# Mutating a minibinder against an HscB domain-containing protein

The target was the co-chaperone HscB C-terminal oligomerisation domain-containing protein from Guyparkeria sp. SCN-R1.

Target sequence: MRDDVKEFKARIGMARAAQSGPPEDELRARIESDPTDCEAREALAAKLAIRNDIEGALEQNYQIMLRDRSYNEDAGRRGLIDLFEMLGDSHPLTRQYRRKMFGLLH

Starting binder: PPSSLERAARRLLRQFGPEEVSDQALDFLLRIAGVRARRAGRSRARRFRRARRSAGSREEKYRVAERFLLEDE

The two are predicted to dock like this:
């Protein structure tokens, strides 16, 4: 396959991945209107993780825990743990968000 | 229950082939596959790491993610 054809197909895949589910702007508007909309936060976190905005994904999952700890079978906590395992224990963001989680427990 | 990240990863695999996912999406798929493999046990985690190290092409990387996210269901 020629390089320009591969680049074109990769761009189509990026567009399709970016359009999976409601667009980011709509999710952010829902959250601005209702900061406790954990369904919107969960969807936004996944989109952010897919495009490698891991800090943003961490923040959304932390906000789920802050606002509704039991949402969707502890989805906020489970999302944070997944992201910590993706980053590794030594990563500064892992250390930062573990401290934020600890603060919620005390 | 599977996390929203794991569900998103599986959705990508079902909707898009190896040439249709972006480099960022492929990296995400592999990282979630690794998380799931480590949770399944040390043996599966070692097999994942070996398969990941051996995968040089985009297609091979996609197949590793597919194996460790879909074939164990």

Every structure and outcome here was predicted by computer, and none was measured in an experiment.

## The binder's connecting loop and second helix

F16Y in the binder was expected to leave affinity for the target about the same. Phe16, in the loop between the binder's first two helices, had rested against the target's Arg16 and Ala17. Tyr16 lay against Gly13 and Ala17 and hydrogen-bonded to the Ala17 backbone, but the new bond brought no evident benefit. The starting sequence remained the working design.

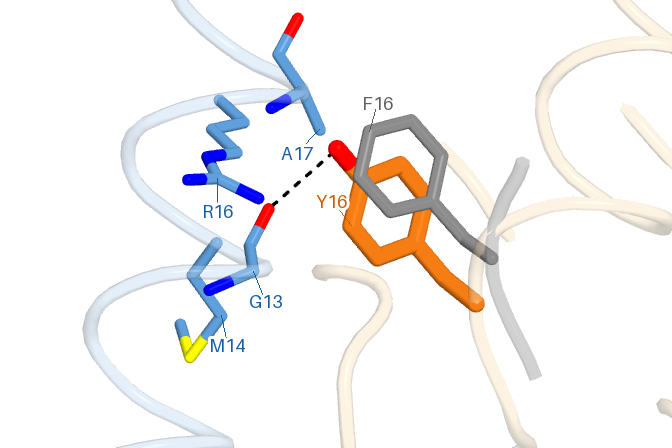
F16Y near target Gly13, Arg16 and Ala17, with the old side chain in gray, the new one in orange and target residues in blue. Dashes in these pictures mark polar contacts in a single prediction; only those that persist from model to model count as bonds in the text.

Under E20P and A25L together, predicted affinity fell sharply. The binder's Glu20 had only grazed the target around Lys9 and Gly13, and Ala25 had grazed Ile50. The mutant could not be placed reliably on the target. Proline may have constrained the loop, or leucine crowded the interface, but the effects could not be separated.

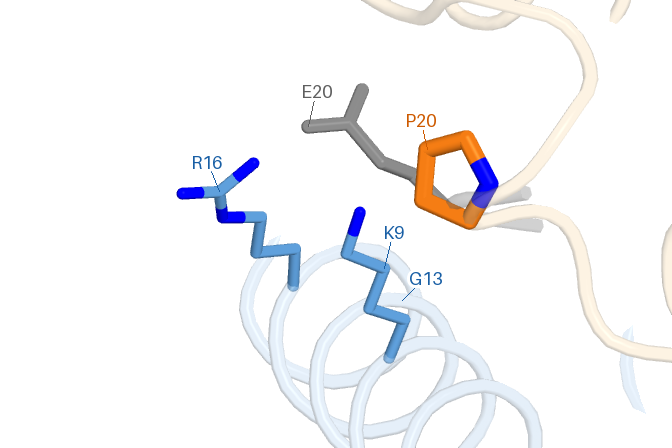
E20P overlaid on the earlier pose, near target Lys9, Gly13 and Arg16.

The computed consequence of F28R with R38I was much weaker binding, with no dependable bound structure. In the binder's second helix, Phe28 had covered target Ala49 and Ile50, while Arg38 had hydrogen-bonded to the backbone of target Glu85. A charged arginine would probably suit that nonpolar patch poorly, and isoleucine's side chain cannot form hydrogen bonds. Either could have contributed.

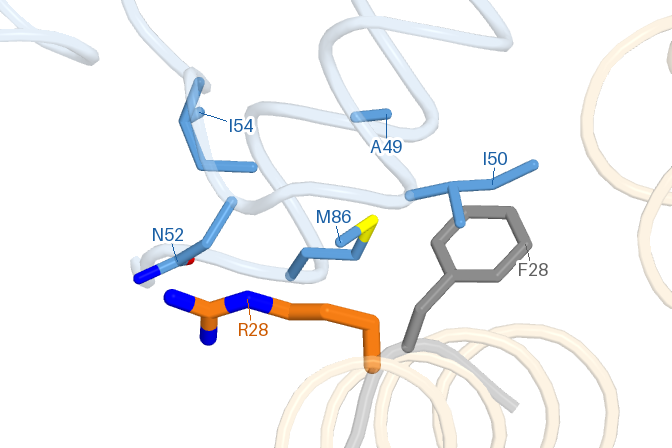
F28R overlaid on the earlier pose, near target Ala49, Ile50 and Met86.

## The binder's first helix

L5E in the binder was expected to lower affinity greatly. Leu5 had sat against the target's Ala46 and Leu83, and with glutamate the binding mode became uncertain. A likely reason was the cost of burying a negative charge among nonpolar side chains, close to the target's own acidic Asp82.

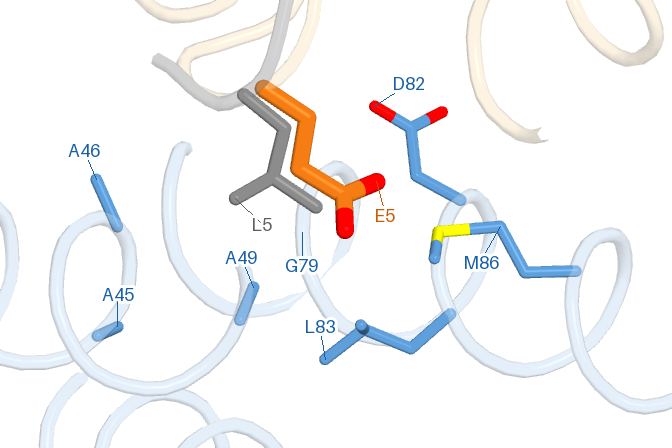
L5E overlaid on the earlier pose, near target Ala46, Asp82 and Leu83.

Under L5F, predicted affinity went up. Phe5 kept leucine's contacts with target Ala46 and Leu83 and also reached Ala45, Ala49, Gly79 and Asp82. Alanine and glycine leave room on a helix surface, and the broad ring appeared to fill that room better. Although the binder's Phe16 lost its packing against target Arg16 and Ala17, this mutant became the working design.

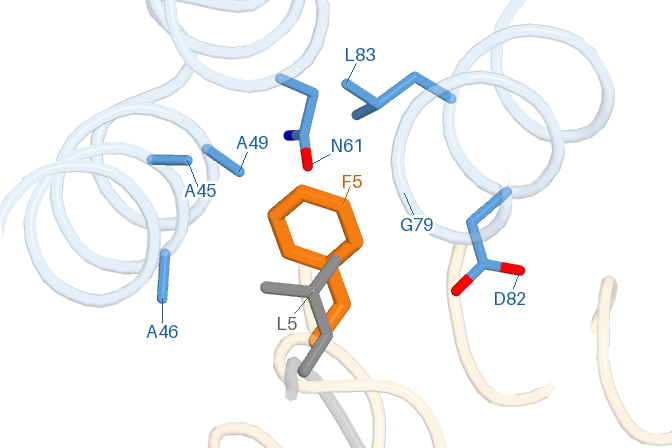
L5F among target Ala45, Ala46, Ala49, Gly79, Asp82 and Leu83.

The modelled consequence of R7K with A8R was greatly weakened binding. The binder's Arg7 had formed a salt bridge with target Glu42, whereas Lys7 found no lasting partner. Ala8 had only brushed target Ala46 and Ile50, while Arg8 leaned on Ile50 and hydrogen-bonded to the Gln19 backbone. The binder's Pro2 backbone and Ser4 also gained hydrogen bonds, to target Arg78 and Glu42 respectively. These additions did not rescue the mutant, perhaps because a long, charged residue fitted badly where alanine had been.

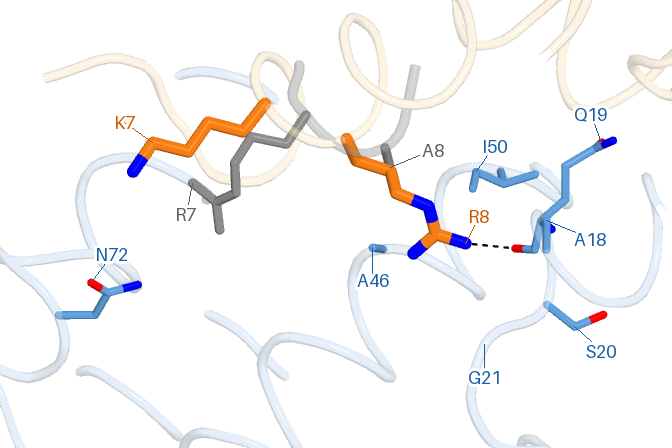
R7K and A8R, with target Gln19, Ala46, Ile50 and Asn72.

## Polar edges and the patch around target Ile50

S3N and Q24L in the binder were expected to lower affinity. Near the N-terminus, Asn3 preserved serine's hydrogen bond to target Asp82. In the second helix, Leu24 still touched target Arg51 but lacked glutamine's hydrogen bond to its backbone. The binder's Phe5 also slipped away from target Ala45. Neither mutation was tested alone, so the cause remained open.

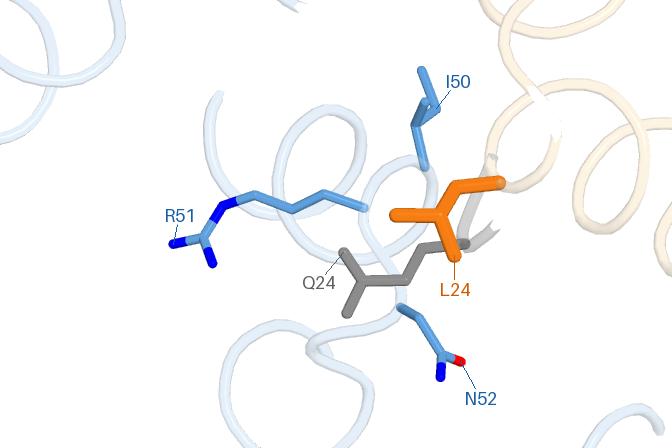
Q24L beside target Ile50, Arg51 and Asn52.

Under E19D, predicted affinity held roughly steady. Neither glutamate nor the shorter aspartate at this binder loop position engaged the target consistently, and the charge was unchanged, so a neutral result was plausible. The working design still carried only L5F.

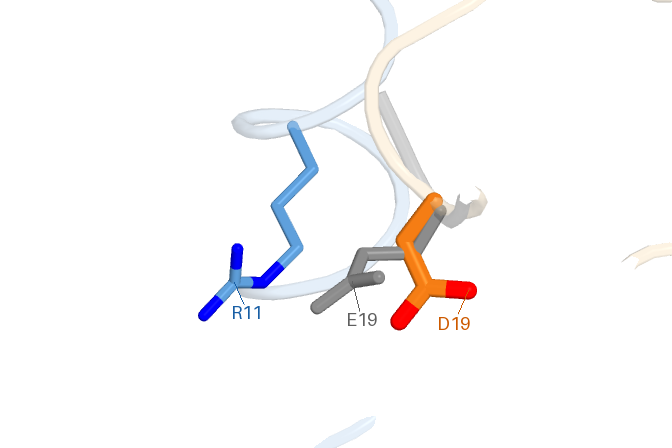
E19D near target Arg11, with the old binder overlaid on the new pose.

The computed consequence of F28V was a steep loss of binding. Val28 still touched target Ala49 and Ile50, and added Asn52. Elsewhere, the binder's Phe5 reached target Met86, but its Gln24 lost both the packing and the hydrogen bond with target Arg51. Small, beta-branched valine probably covered the patch less fully than a ring, and it is also less suited to a helix. Touching the same residues did not guarantee an equally good fit.

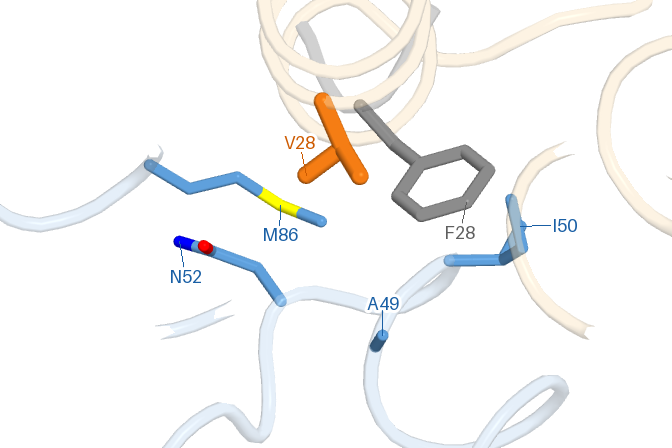
F28V beside target Ala49, Ile50, Asn52 and Met86.

R14L, F28I and R38Q in the binder were expected to reduce affinity severely, and no trustworthy complex emerged. The binder's Arg14 had made no regular contact with the target, Phe28 had covered target Ala49 and Ile50, and Arg38 had bonded to the Glu85 backbone. Given the valine result, losing the ring was the leading suspect, though this mutant did not isolate it.

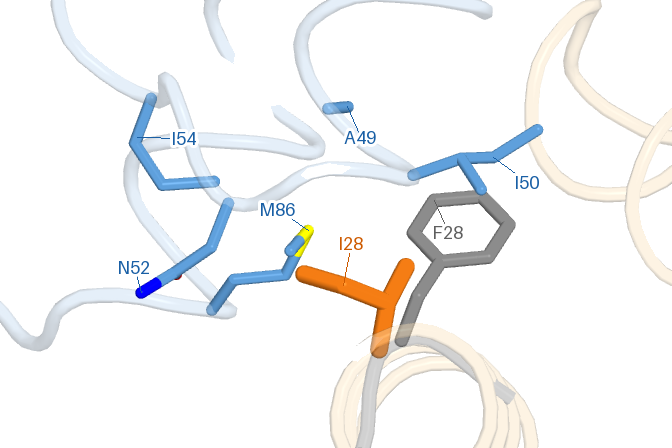
F28I overlaid on the earlier pose, near target Ala49, Ile50 and Met86.

## Along the first helix, from target Glu42 to Ile50

Under R7Y, predicted affinity barely moved, and the mutation was not kept. The binder's salt bridge to target Glu42 disappeared, and Tyr7 made no stable contact in its place. The bridge therefore seemed dispensable, as ion pairs exposed to water often are. This pointed toward A8R as the likelier problem in the earlier R7K and A8R mutant.

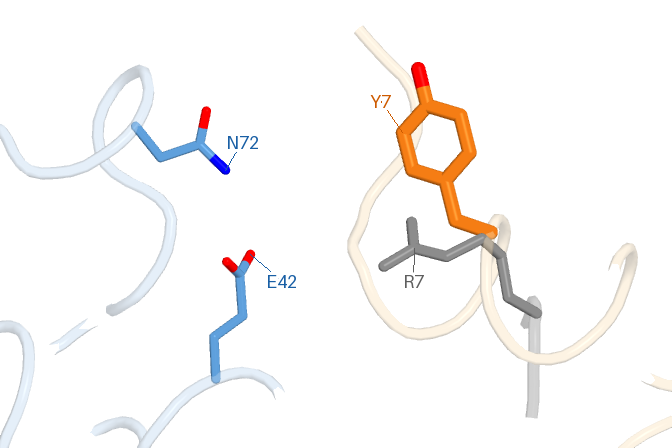
R7Y near target Glu42 and Asn72.

The modelled consequence of L12N with E20P was far weaker binding, without a reliable bound arrangement. The binder's Leu12 had rested on target Ile50, while Glu20 had no consistent partner. Polar asparagine may have spoiled a hydrophobic contact, but E20P had already appeared in another unfavorable mutant, so the proline could equally have been responsible.

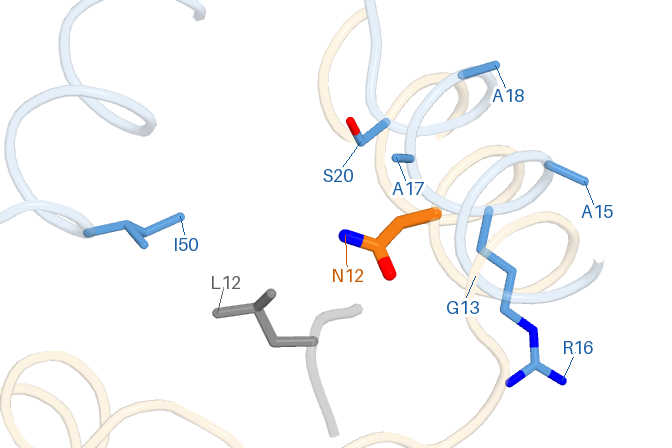
L12N overlaid on the earlier pose, near target Arg16, Ala17 and Ile50.

F5M in the binder was expected to lower affinity sharply. Met5 retained contact with target Ala45, Ala46, Ala49 and Asp82 but lost Gly79 and Leu83. Hydrophobicity alone did not seem sufficient here: a slender, flexible chain probably could not fill the space between these target helices as a rigid ring did.

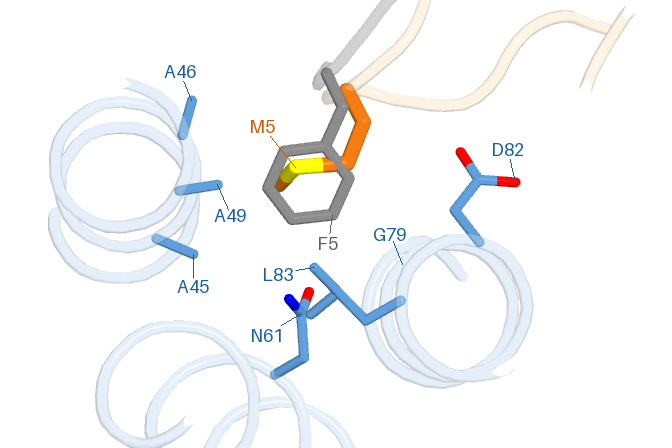
F5M among target Ala46, Ala49, Gly79, Asp82 and Leu83.

## The second helix and the loop before it

Under Q24E and I32L together, predicted affinity rose, and both entered the working design. Glu24 stayed against target Arg51 without glutamine's backbone hydrogen bond, and Leu32 touched target Met86 as isoleucine had. The binder's Phe5 exchanged target Ala45 for Met86. Glutamate may have complemented the arginine's charge, although no salt bridge was seen, and leucine generally favors helices more than isoleucine does. Neither could be credited alone.

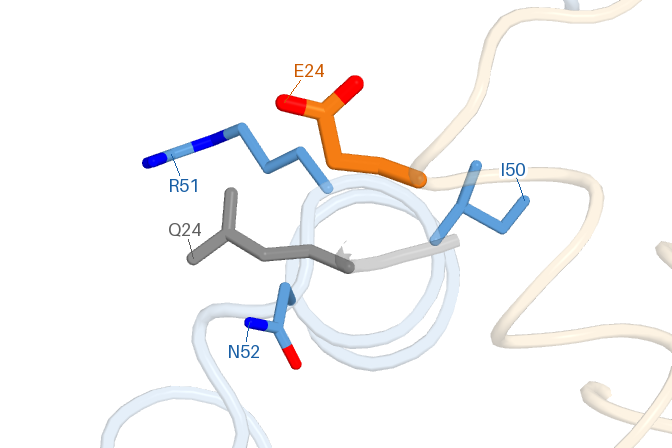
Q24E beside target Ile50, Arg51 and Asn52.

The computed consequence of R38N was essentially preserved binding, so the working design kept Arg38. Asparagine gave up the hydrogen bond to the target's Glu85 backbone and found no replacement. That bond apparently mattered little, which strengthened the suspicion that losing Phe28 had harmed the earlier mutants altered at both binder positions.

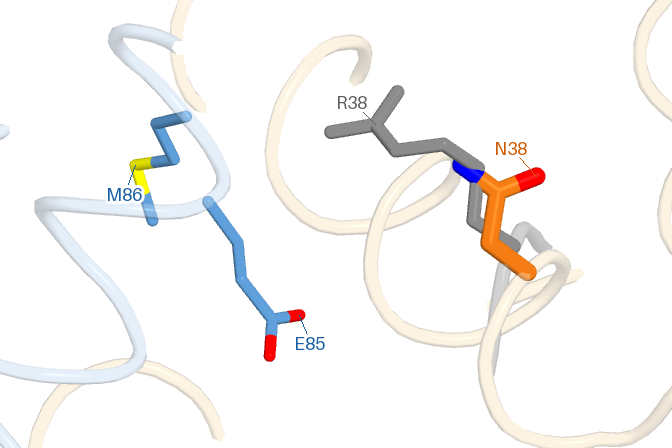
R38N near target Glu85 and Met86.

F16N, E19D and D27N in the binder were expected to raise affinity, and all three joined the working design. Phe16 had by then only skimmed target Arg16, Asp27 had skimmed target Asn52, and Glu19 had no regular partner. None of the replacements held a steady contact, so their contacts did not explain the gain. E19D had been neutral alone in an earlier background, but the contributions here were unresolved.

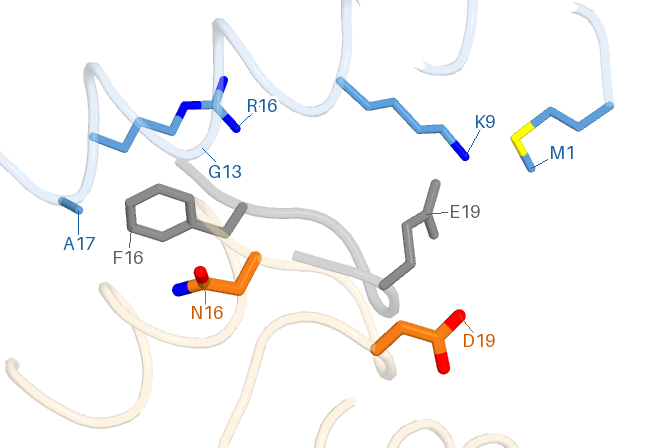
F16N and E19D, with target Lys9, Gly13, Arg16 and Ala17.

## The hydrophobic center

Under L12V, A25Y and F28I, predicted affinity dropped steeply, and the binder's position became uncertain. All three sites had met target Ile50: Leu12 by packing, Ala25 through a hydrogen bond between backbones, and Phe28 while also covering target Ala49 and Met86. Shrinking two side chains and putting a bulky tyrosine at a close approach probably disrupted this cluster, though no single mutation could be blamed.

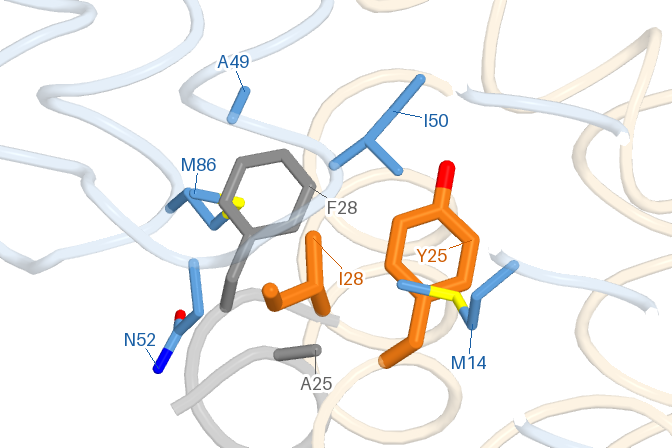
A25Y and F28I near target Ala49, Ile50, Asn52 and Met86.

The modelled consequence of F5L, a return to the starting residue, was weakened binding. Leu5 kept target Ala46 and Leu83 but gave up Ala49, Gly79, Asp82 and Met86, and the binder's Leu32 also lost Met86. The ring's advantage thus persisted in the new background, plausibly because it tied neighboring nonpolar contacts together. Phe5 stayed.

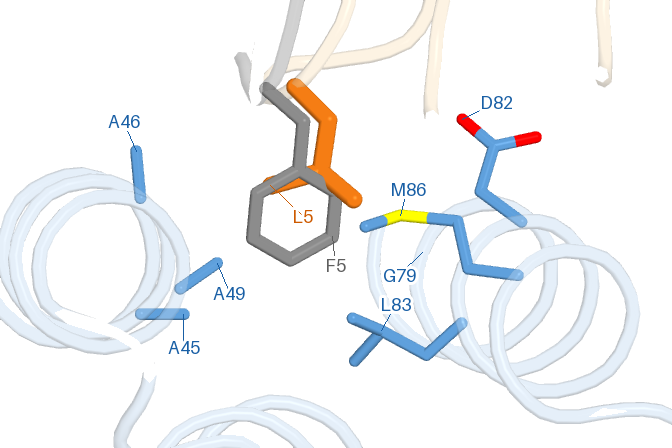
F5L among target Ala46, Ala49, Gly79, Asp82, Leu83 and Met86.

## What the target asked of a binder

The best design overall carried L5F, F16N, E19D, Q24E, D27N and I32L. It had a confidently modelled interface and was predicted to bind far better than the starting design.

Final binder: PPSSFERAARRLLRQNGPDEVSDEALNFLLRLAGVRARRAGRSRARRFRRARRSAGSREEKYRVAERFLLEDE

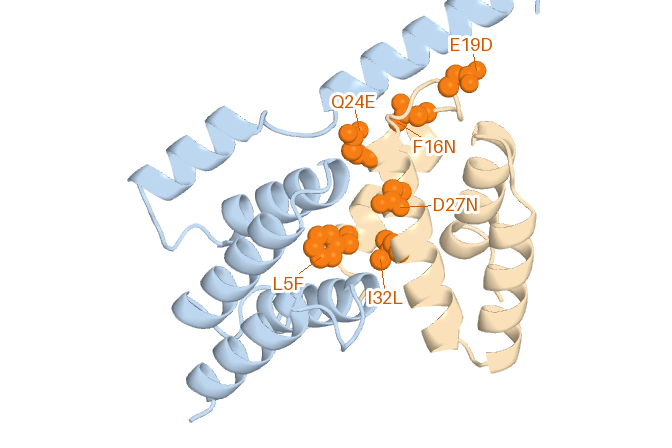
The final complex, with the target in pale blue, the binder in pale orange and side chains that differ from the start as orange spheres.

Above all, the predictions favored phenylalanine at binder positions 5 and 28. Phe5 filled the surface formed by target Ala46, Ala49, Gly79, Asp82, Leu83 and Met86, while Phe28 covered Ala49, Ile50 and Met86. Around them, the favored design placed the binder's nonpolar Leu12 and small Ala25 at target Ile50, Leu32 and Val35 at Met86, and acidic Glu24 at Arg51, although none of these was tested alone.

At the polar rim, the binder's Ser3 and Arg39 engaged target Asp82, with Arg39 also reaching Glu85, but their importance was not established. The contacts of binder Arg7 and Arg38 could each be lost at little predicted cost.

The predictions argued most clearly against replacing either ring with an aliphatic side chain, or placing an acidic residue at binder position 5. With less certainty, because the mutations came in combinations, they disfavored bulk at positions 8 and 25, smaller or polar residues at 12, proline at 20 and arginine at 28.